# Fitting a nanobody to a bacterial acyl carrier protein

The surface this nanobody covers on a bacterial acyl carrier protein is largely helical. Leucine and isoleucine side chains form an exposed hydrophobic patch, with acidic and polar loop residues along its edge.

Target sequence: MTKEKFLEHLEDALQLDYKLSIDANLEDIEEYDSLGLISVIALYNHLFNVNIPGKILRECKNINDLIALIPSEHLES

Starting nanobody: QVQLVESGGGLVQPGGSLRLSCAASGFEFDKHIMNWVRQPPGKGLEWVSGISPSGKRTVYADSVEGRFTIIRDNDKKMVYLQMTSLKTEDTAVYYCAKDIIYDNLGNIIRPRHEGQGTQVTVSS

Predicted complex (target, then binder):
């Protein structure tokens, strides 16, 4: 999966009506709230069959932090 | 003081429908995520659905997606749960809850603010 494809999935999971920049800060994303975290946990499980703790997701600061949680066997250069 | 009052529960046959209501007071209702949680007999709390403050975003547990619809009316300070295609597994006390409560393993931490609940019983 490419980084760009992952962002599309993230936009869908958070139900955004706009596109995310690869450089975005999560604090600037209103939908990255407690409800959004439930959706993102489900996204990682669906796409990668991994369970990311909500605490780890809450500690993320930007999109690159989320990409770093993708298992390396699923991420394309 | 936060108050949440659930109603609309009852006895219904499998495949039936019910609409639950929650009247909220004592807080800025339109600034909070609202949820439905349920407690099946002899089991812990299970998160069912959540709705963003504006109502634009809704999220459902896999077990109810496609069958339940969460709705809010910010003018009336009401949350609803429209339930269809009910199953015996849906039998539970249903609670309306202010804001989202979860842990990192998907377990629901008991909401700090919840009402007395409304009983839904799905039985032949």

All structures and binding effects here are computed, and none has been tested experimentally. Residues are numbered sequentially along each chain, without an antibody numbering scheme.

At the start, binder I33 and V59 rest against target L35, and binder W47 meets target I38. Binder R57 lies against target E31 and L35, hydrogen bonds to the E31 backbone and forms a salt bridge with target D33. The backbone of binder T58 hydrogen bonds to target Q15. Each mutant is compared with the working design, the best sequence so far.

## 1. T58R and Y102V

If you try T58R and Y102V in the binder, what do you anticipate?

Prediction: Essentially no change. Binder position 58 reaches target Q15 through its backbone, which arginine can supply as readily as threonine. V102 exchanges tyrosine's faint contacts for equally faint ones with target I38, I41, G54 and R58. The starting sequence remains the working design.

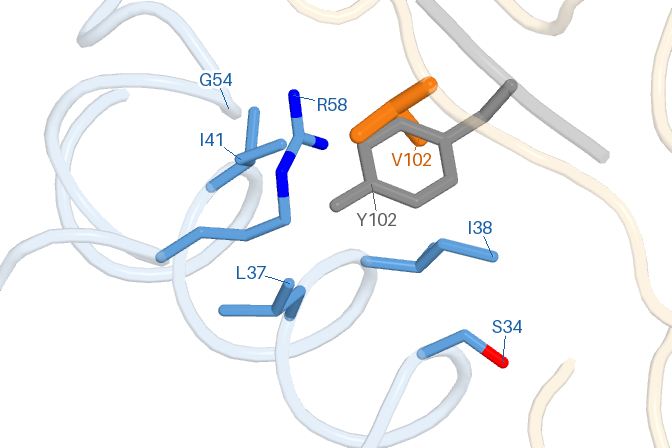
Y102V beside target I38, I41 and R58, with the old side chain gray, the new one orange and target residues blue. Dashes in these pictures mark polar contacts in a single prediction; the text goes by what most predictions agree on, which may be fewer bonds.

## 2. I51D and S52N

Is binding gained or reduced with I51D and S52N?

Prediction: Reduced. Both original residues only graze target L35, and the mutant has no reliable placement on the target. Replacing a hydrophobic side chain with a charged one may disturb the nanobody's own packing. Neither substitution is kept.

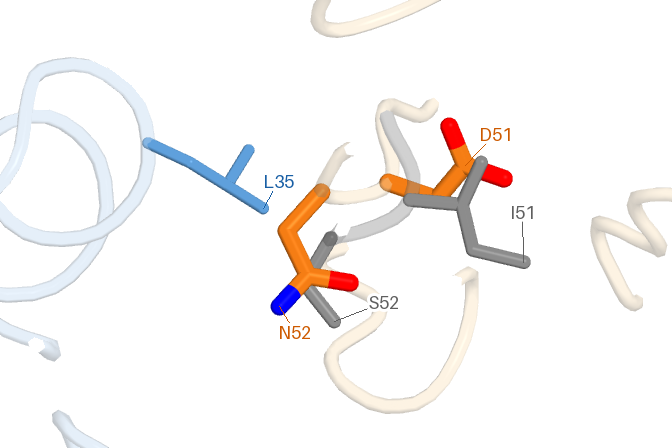
I51D and S52N with target L35.

## 3. T58Q and Y102T

Which way, if any, does binding move with T58Q and Y102T?

Prediction: No real movement. Binder Q58 preserves the backbone bond to target Q15, while the small T102 just brushes target R58. Tyrosine's light contacts seem to contribute little here, and the working design stands.

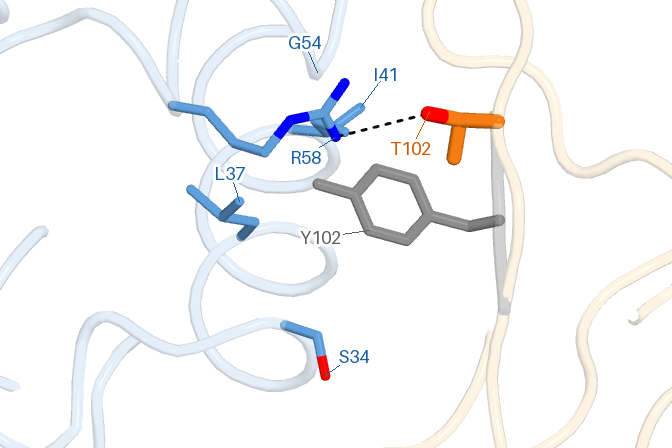
Y102T with target S34, L37, I41 and R58.

## 4. G50D and Y102P

Does the mutant with G50D and Y102P hold the target as well as before?

Prediction: No, less well. Binder G50 and Y102 make only glancing contacts, yet the mutant finds no convincing pose and is set aside. Aspartate may crowd a charge against target L35, or proline may distort the binder's loop.

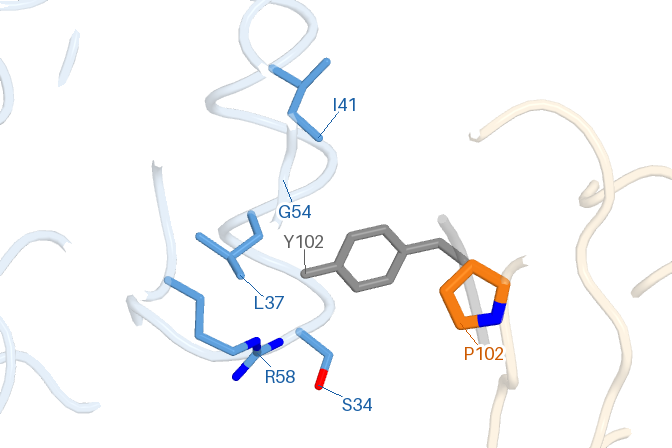
Y102P laid onto the earlier pose, with target S34, L37, I41 and R58.

## 5. G106E and R110S

What is the likely effect of G106E and R110S?

Prediction: Likely a gain in binding. Neither position touches the target steadily, before or after. Elsewhere, binder Y102 settles against target I38, and binder D103 gains a backbone-to-backbone hydrogen bond with target G54. This suggests an indirect effect on the shape of CDR3, the long binding loop. Both substitutions enter the working design.

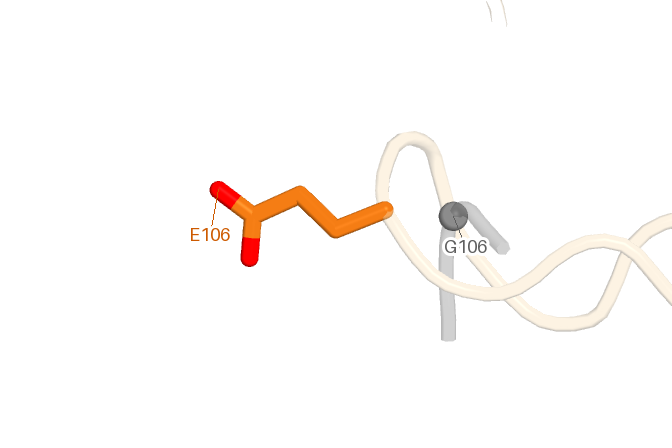
G106E, with no target residue close enough to draw.

## 6. T58R and Y102V

If you try T58R and Y102V on this background, what do you expect?

Prediction: An improvement, and both are kept. Binder R58 retains the bond to target Q15. Like the tyrosine before it, V102 lies against target I38 and bonds through its backbone to target R58. These unchanged contacts do not explain the gain, though compact valine may suit the altered loop. The same pair is neutral in mutant 1, so background matters.

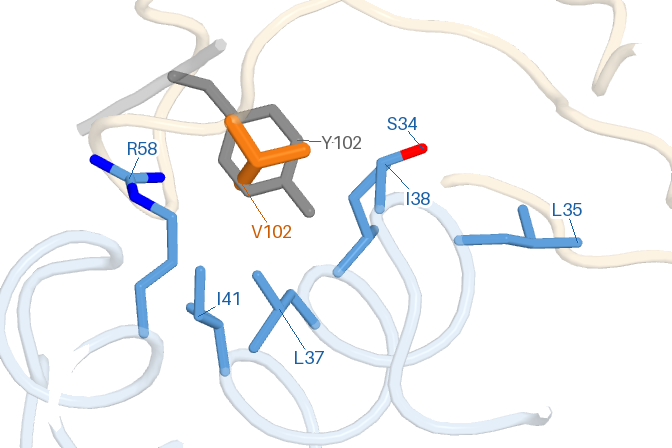
Y102V with target S34, I38, I41 and R58.

## 7. I33M and R57F

Do I33M and R57F raise or lower binding?

Prediction: They lower it sharply, leaving no dependable pose. In the working design, which stays, binder I33 and R57 both contact target D33 and L35. Phenylalanine cannot supply arginine's salt bridge or side-chain hydrogen bond, a plausible cause, although methionine may also fit poorly.

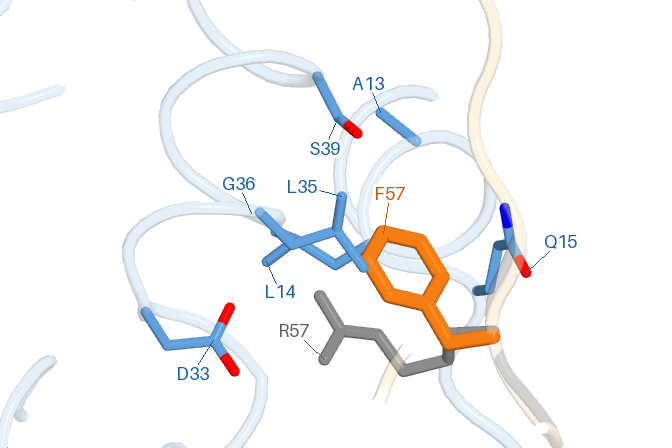
R57F laid onto the earlier pose, with target Q15, D33 and L35.

## 8. V102Y and E106G

In which direction, if any, do V102Y and E106G shift binding?

Prediction: Downward, so the mutant is dropped. Binder Y102 contacts target S34 and I38 and hydrogen bonds to the S34 backbone, while G106 skims target I41, P53 and G54. The binder's backbone bonds to target R58 and G54 disappear, however, which probably outweighs the additions.

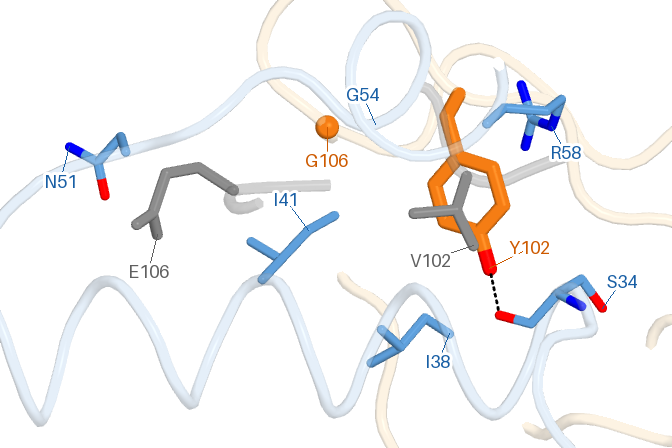
V102Y and E106G with target S34, I38, G54 and R58.

## 9. I33H, R58Q, D103Y and L105T

Does the binder hold on as well with I33H, R58Q, D103Y and L105T?

Prediction: No, far less well. No trustworthy pose emerges, and nothing is kept. More polar residues replace binder I33, against target D33 and L35, and binder L105, against target I41 and N45. Lost hydrophobic packing may be responsible, or tyrosine at 103 may disrupt the backbone bond to target G54.

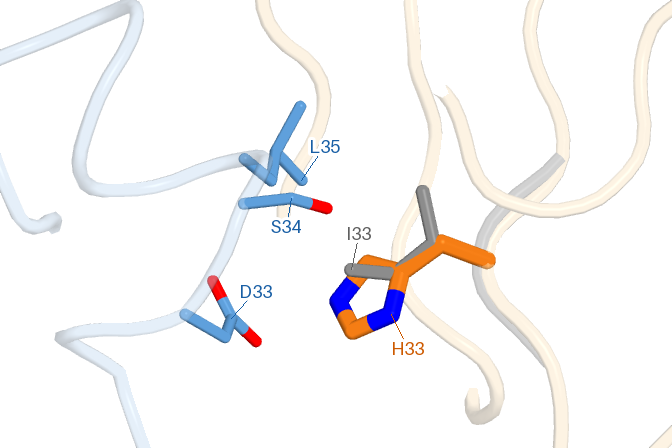
I33H laid onto the earlier pose, with target D33, S34 and L35.

## 10. R57S and L105H

What are R57S and L105H likely to do?

Prediction: Likely a large loss in binding, with the pose left uncertain. Serine has neither the reach nor the charge that binder R57 offers target E31 and D33. Histidine also changes the hydrophobic surface that binder L105 presents to target I41. Either could matter, and both are discarded.

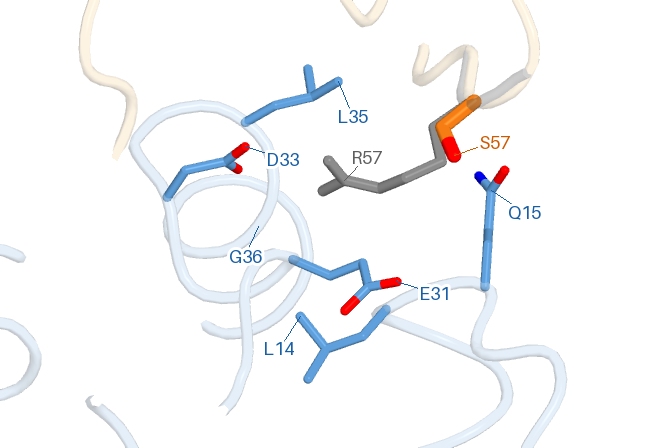
R57S laid onto the earlier pose, with target Q15, E31, D33 and L35.

## 11. I100V, L105Y, E106G and R112D

What would you anticipate from I100V, L105Y, E106G and R112D together?

Prediction: A steep decline, so the working design stands. Binder V100 only grazes target S34, and Y105 loses leucine's packing with target I41 and N45. The bond from binder D103 to target G54 also goes. Positions 106 and 112 have no steady target contact in either design, so any effect of theirs is presumably indirect.

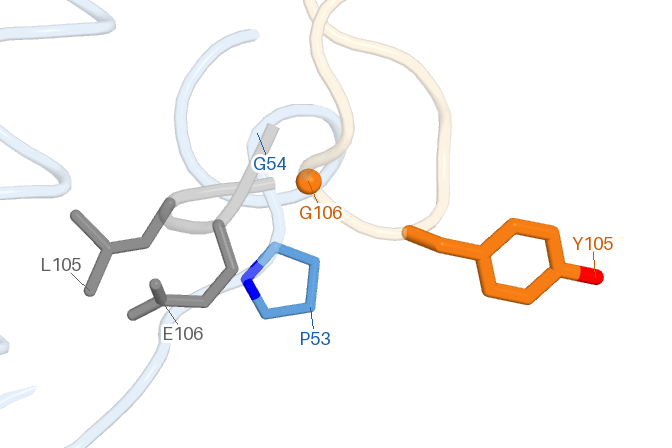
L105Y and E106G with target P53 and G54, the old binder laid onto the new pose.

## 12. V102Y and I108L

Is binding gained or reduced with V102Y and I108L?

Prediction: Reduced, and neither is adopted. Binder Y102 keeps valine's contact with target I38 and its backbone bond to target R58, while position 108 makes no lasting contact either way. The contacts leave this decline unexplained.

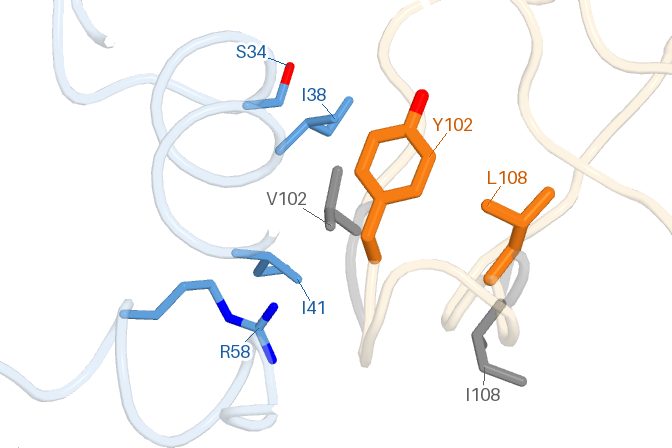
V102Y and I108L with target S34, I38, I41 and R58.

## 13. K56L and R57K

Which way, if any, does binding go with K56L and R57K?

Prediction: Far downward. The mutant cannot be placed reliably and is dropped. Lysine keeps the charge at binder position 57 but lacks arginine's broad guanidinium group, which may be needed to engage target D33 and the E31 backbone together. Binder K56 only brushes target Q15, though its replacement could contribute too.

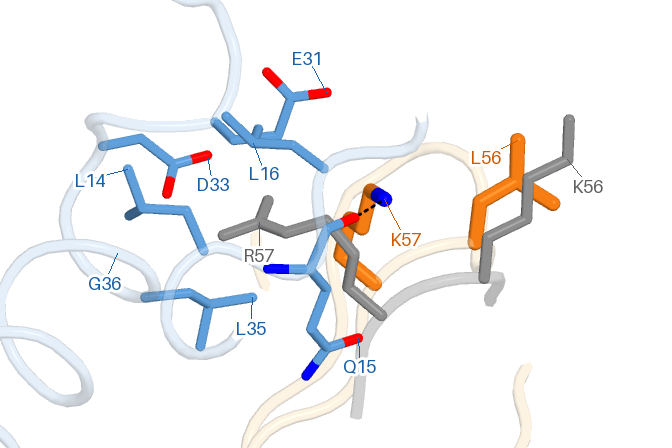
K56L and R57K with target Q15, E31, D33 and L35.

## 14. R58T, V102Y, E106N and S110E

With R58T, V102Y, E106N and S110E, is the target held as well as before?

Prediction: No, less well. Binder Y102 spreads across target S34, L37, I38, I41 and G54, binder N106 meets target I41, and binder I100 meets target I38. The bond to target Q15 survives, but those to target G54 and R58 are lost. Extra packing apparently fails to compensate, and the working design stays.

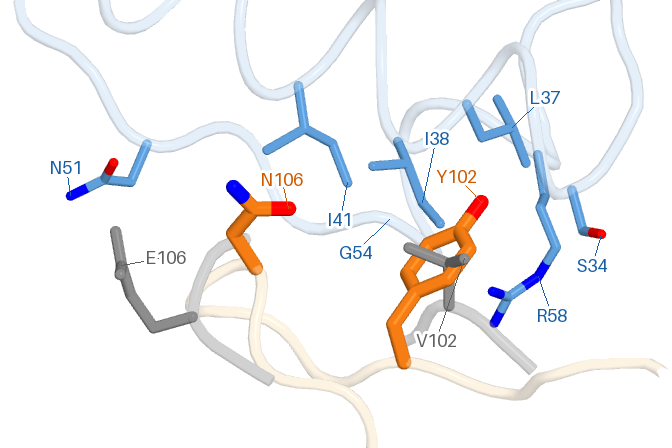
V102Y and E106N with target S34, I38, I41, G54 and R58.

## 15. I33L, I51V, S52P and V102L

What is the likely effect of I33L, I51V, S52P and V102L?

Prediction: Likely a large loss, so none is kept. Binder L33 and P52 lie against target L35 and V51 grazes it, but binder R57 loses that contact. Binder L102 meets target L37 instead of I38, and the backbone bonds to target G54 and R58 vanish. Even similar hydrophobic side chains may differ enough in shape to shift the fit, though proline could also be responsible.

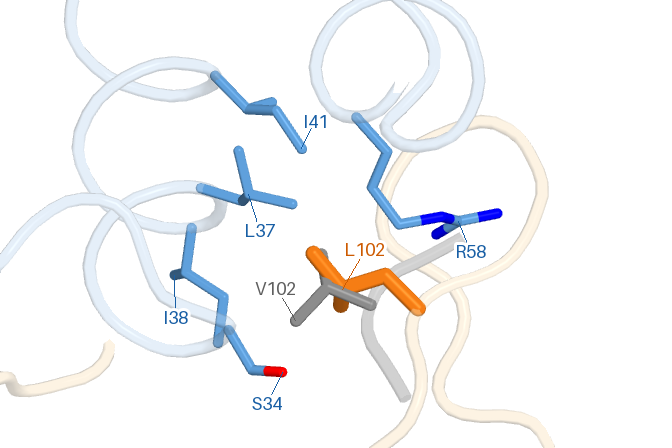
V102L with target L37, I38 and R58.

## 16. I100V and L105Y

If you try just I100V and L105Y, what do you anticipate?

Prediction: An improvement, and both join the working design. Binder V100 hardly contacts the target. Y105 keeps leucine's packing with target I41 and N45, extends to target A42 and hydrogen bonds to N45. A ring tipped with a hydroxyl plausibly suits this partly polar surface. Mutant 11 differs only by E106G and R112D, which implicates one or both in its decline.

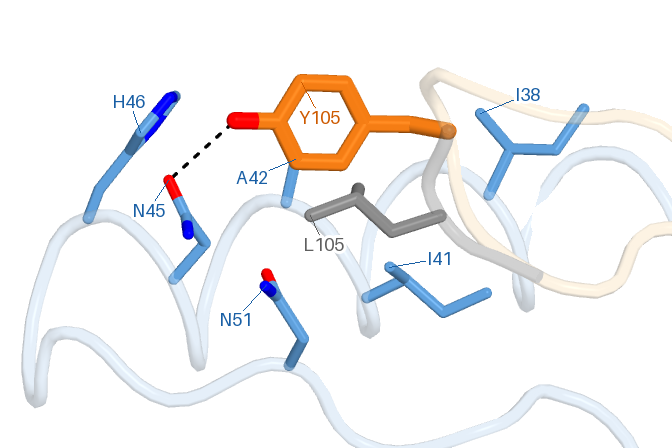
L105Y with target I41, A42 and N45.

## 17. R58T, I101Q, N104S and I109L

Is binding gained or reduced with R58T, I101Q, N104S and I109L?

Prediction: Gained, and all four are kept. Binder Q101 hydrogen bonds to target R58, which isoleucine only grazes. Binder D103 adds a salt bridge to that arginine and hydrogen bonds to the backbones of target G54 and K55. This polar network seems to outweigh Y105's lost packing with target I41, A42 and N45. Binder T58 retains the bond to target Q15, S104 has no steady contact, and L109 brushes target R58.

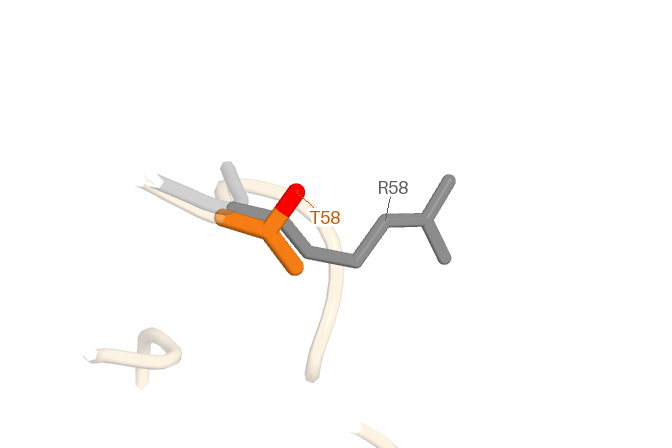
R58T in the binder, with no target residue close enough to draw.

## 18. I33A, D103Y, S104A and L109T

In which direction, if any, do I33A, D103Y, S104A and L109T move binding?

Prediction: Sharply downward, and the mutant is discarded. Binder A33 loses isoleucine's packing with target D33 and L35. Y103 gives up aspartate's salt bridge and hydrogen bonds, and binder V102 loses its bond to target R58. Positions 104 and 109 make faint contacts at most, so 33 and 103 are the likelier causes.

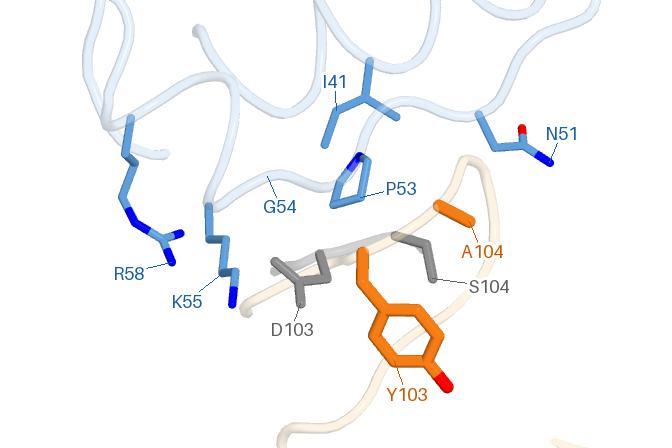
D103Y and S104A with target P53, G54, K55 and R58.

## What this target wants from a binder

The best design is mutant 17, predicted to bind far better than the start. It carries I100V, I101Q, Y102V, N104S, L105Y, G106E, I109L and R110S, and its interface is modeled with confidence.

Final sequence: QVQLVESGGGLVQPGGSLRLSCAASGFEFDKHIMNWVRQPPGKGLEWVSGISPSGKRTVYADSVEGRFTIIRDNDKKMVYLQMTSLKTEDTAVYYCAKDVQVDSYENILSPRHEGQGTQVTVSS

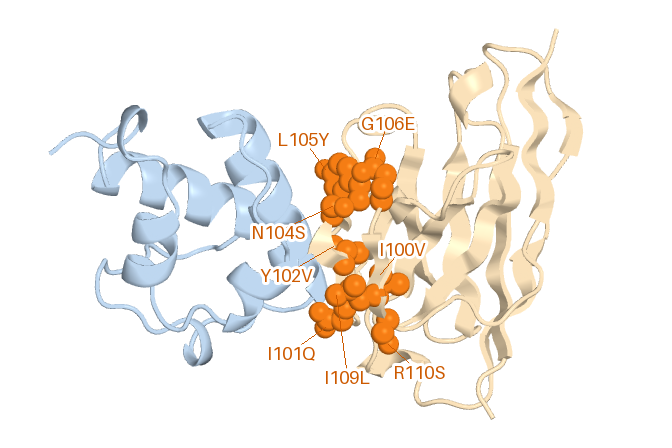
The whole complex, with the target pale blue, the binder pale orange and side chains that differ from the start as orange spheres.

The predictions favor a hydrophobic center with polar anchors around it. Binder I33 and V59 cover target L35, while binder W47, V102 and Y105 cover target I38. On one side, arginine at binder position 57 engages target E31 and D33. On the other, binder Q101, the V102 backbone and acidic D103 hold target R58, with D103 also bonding to target G54 and K55. Binder D62 adds a hydrogen bond to target H46. Binder position 58 works through its backbone and tolerates several side chains.

The predictions also favor compact valine at 102 once E106 and S110 are present, and keeping E106 despite its lack of steady contact. They argue against replacing I33, R57 or D103, since every mutant that does so fares far worse, although always alongside other substitutions. They also discourage trading the backbone hydrogen bonds to target G54 and R58 for broader packing.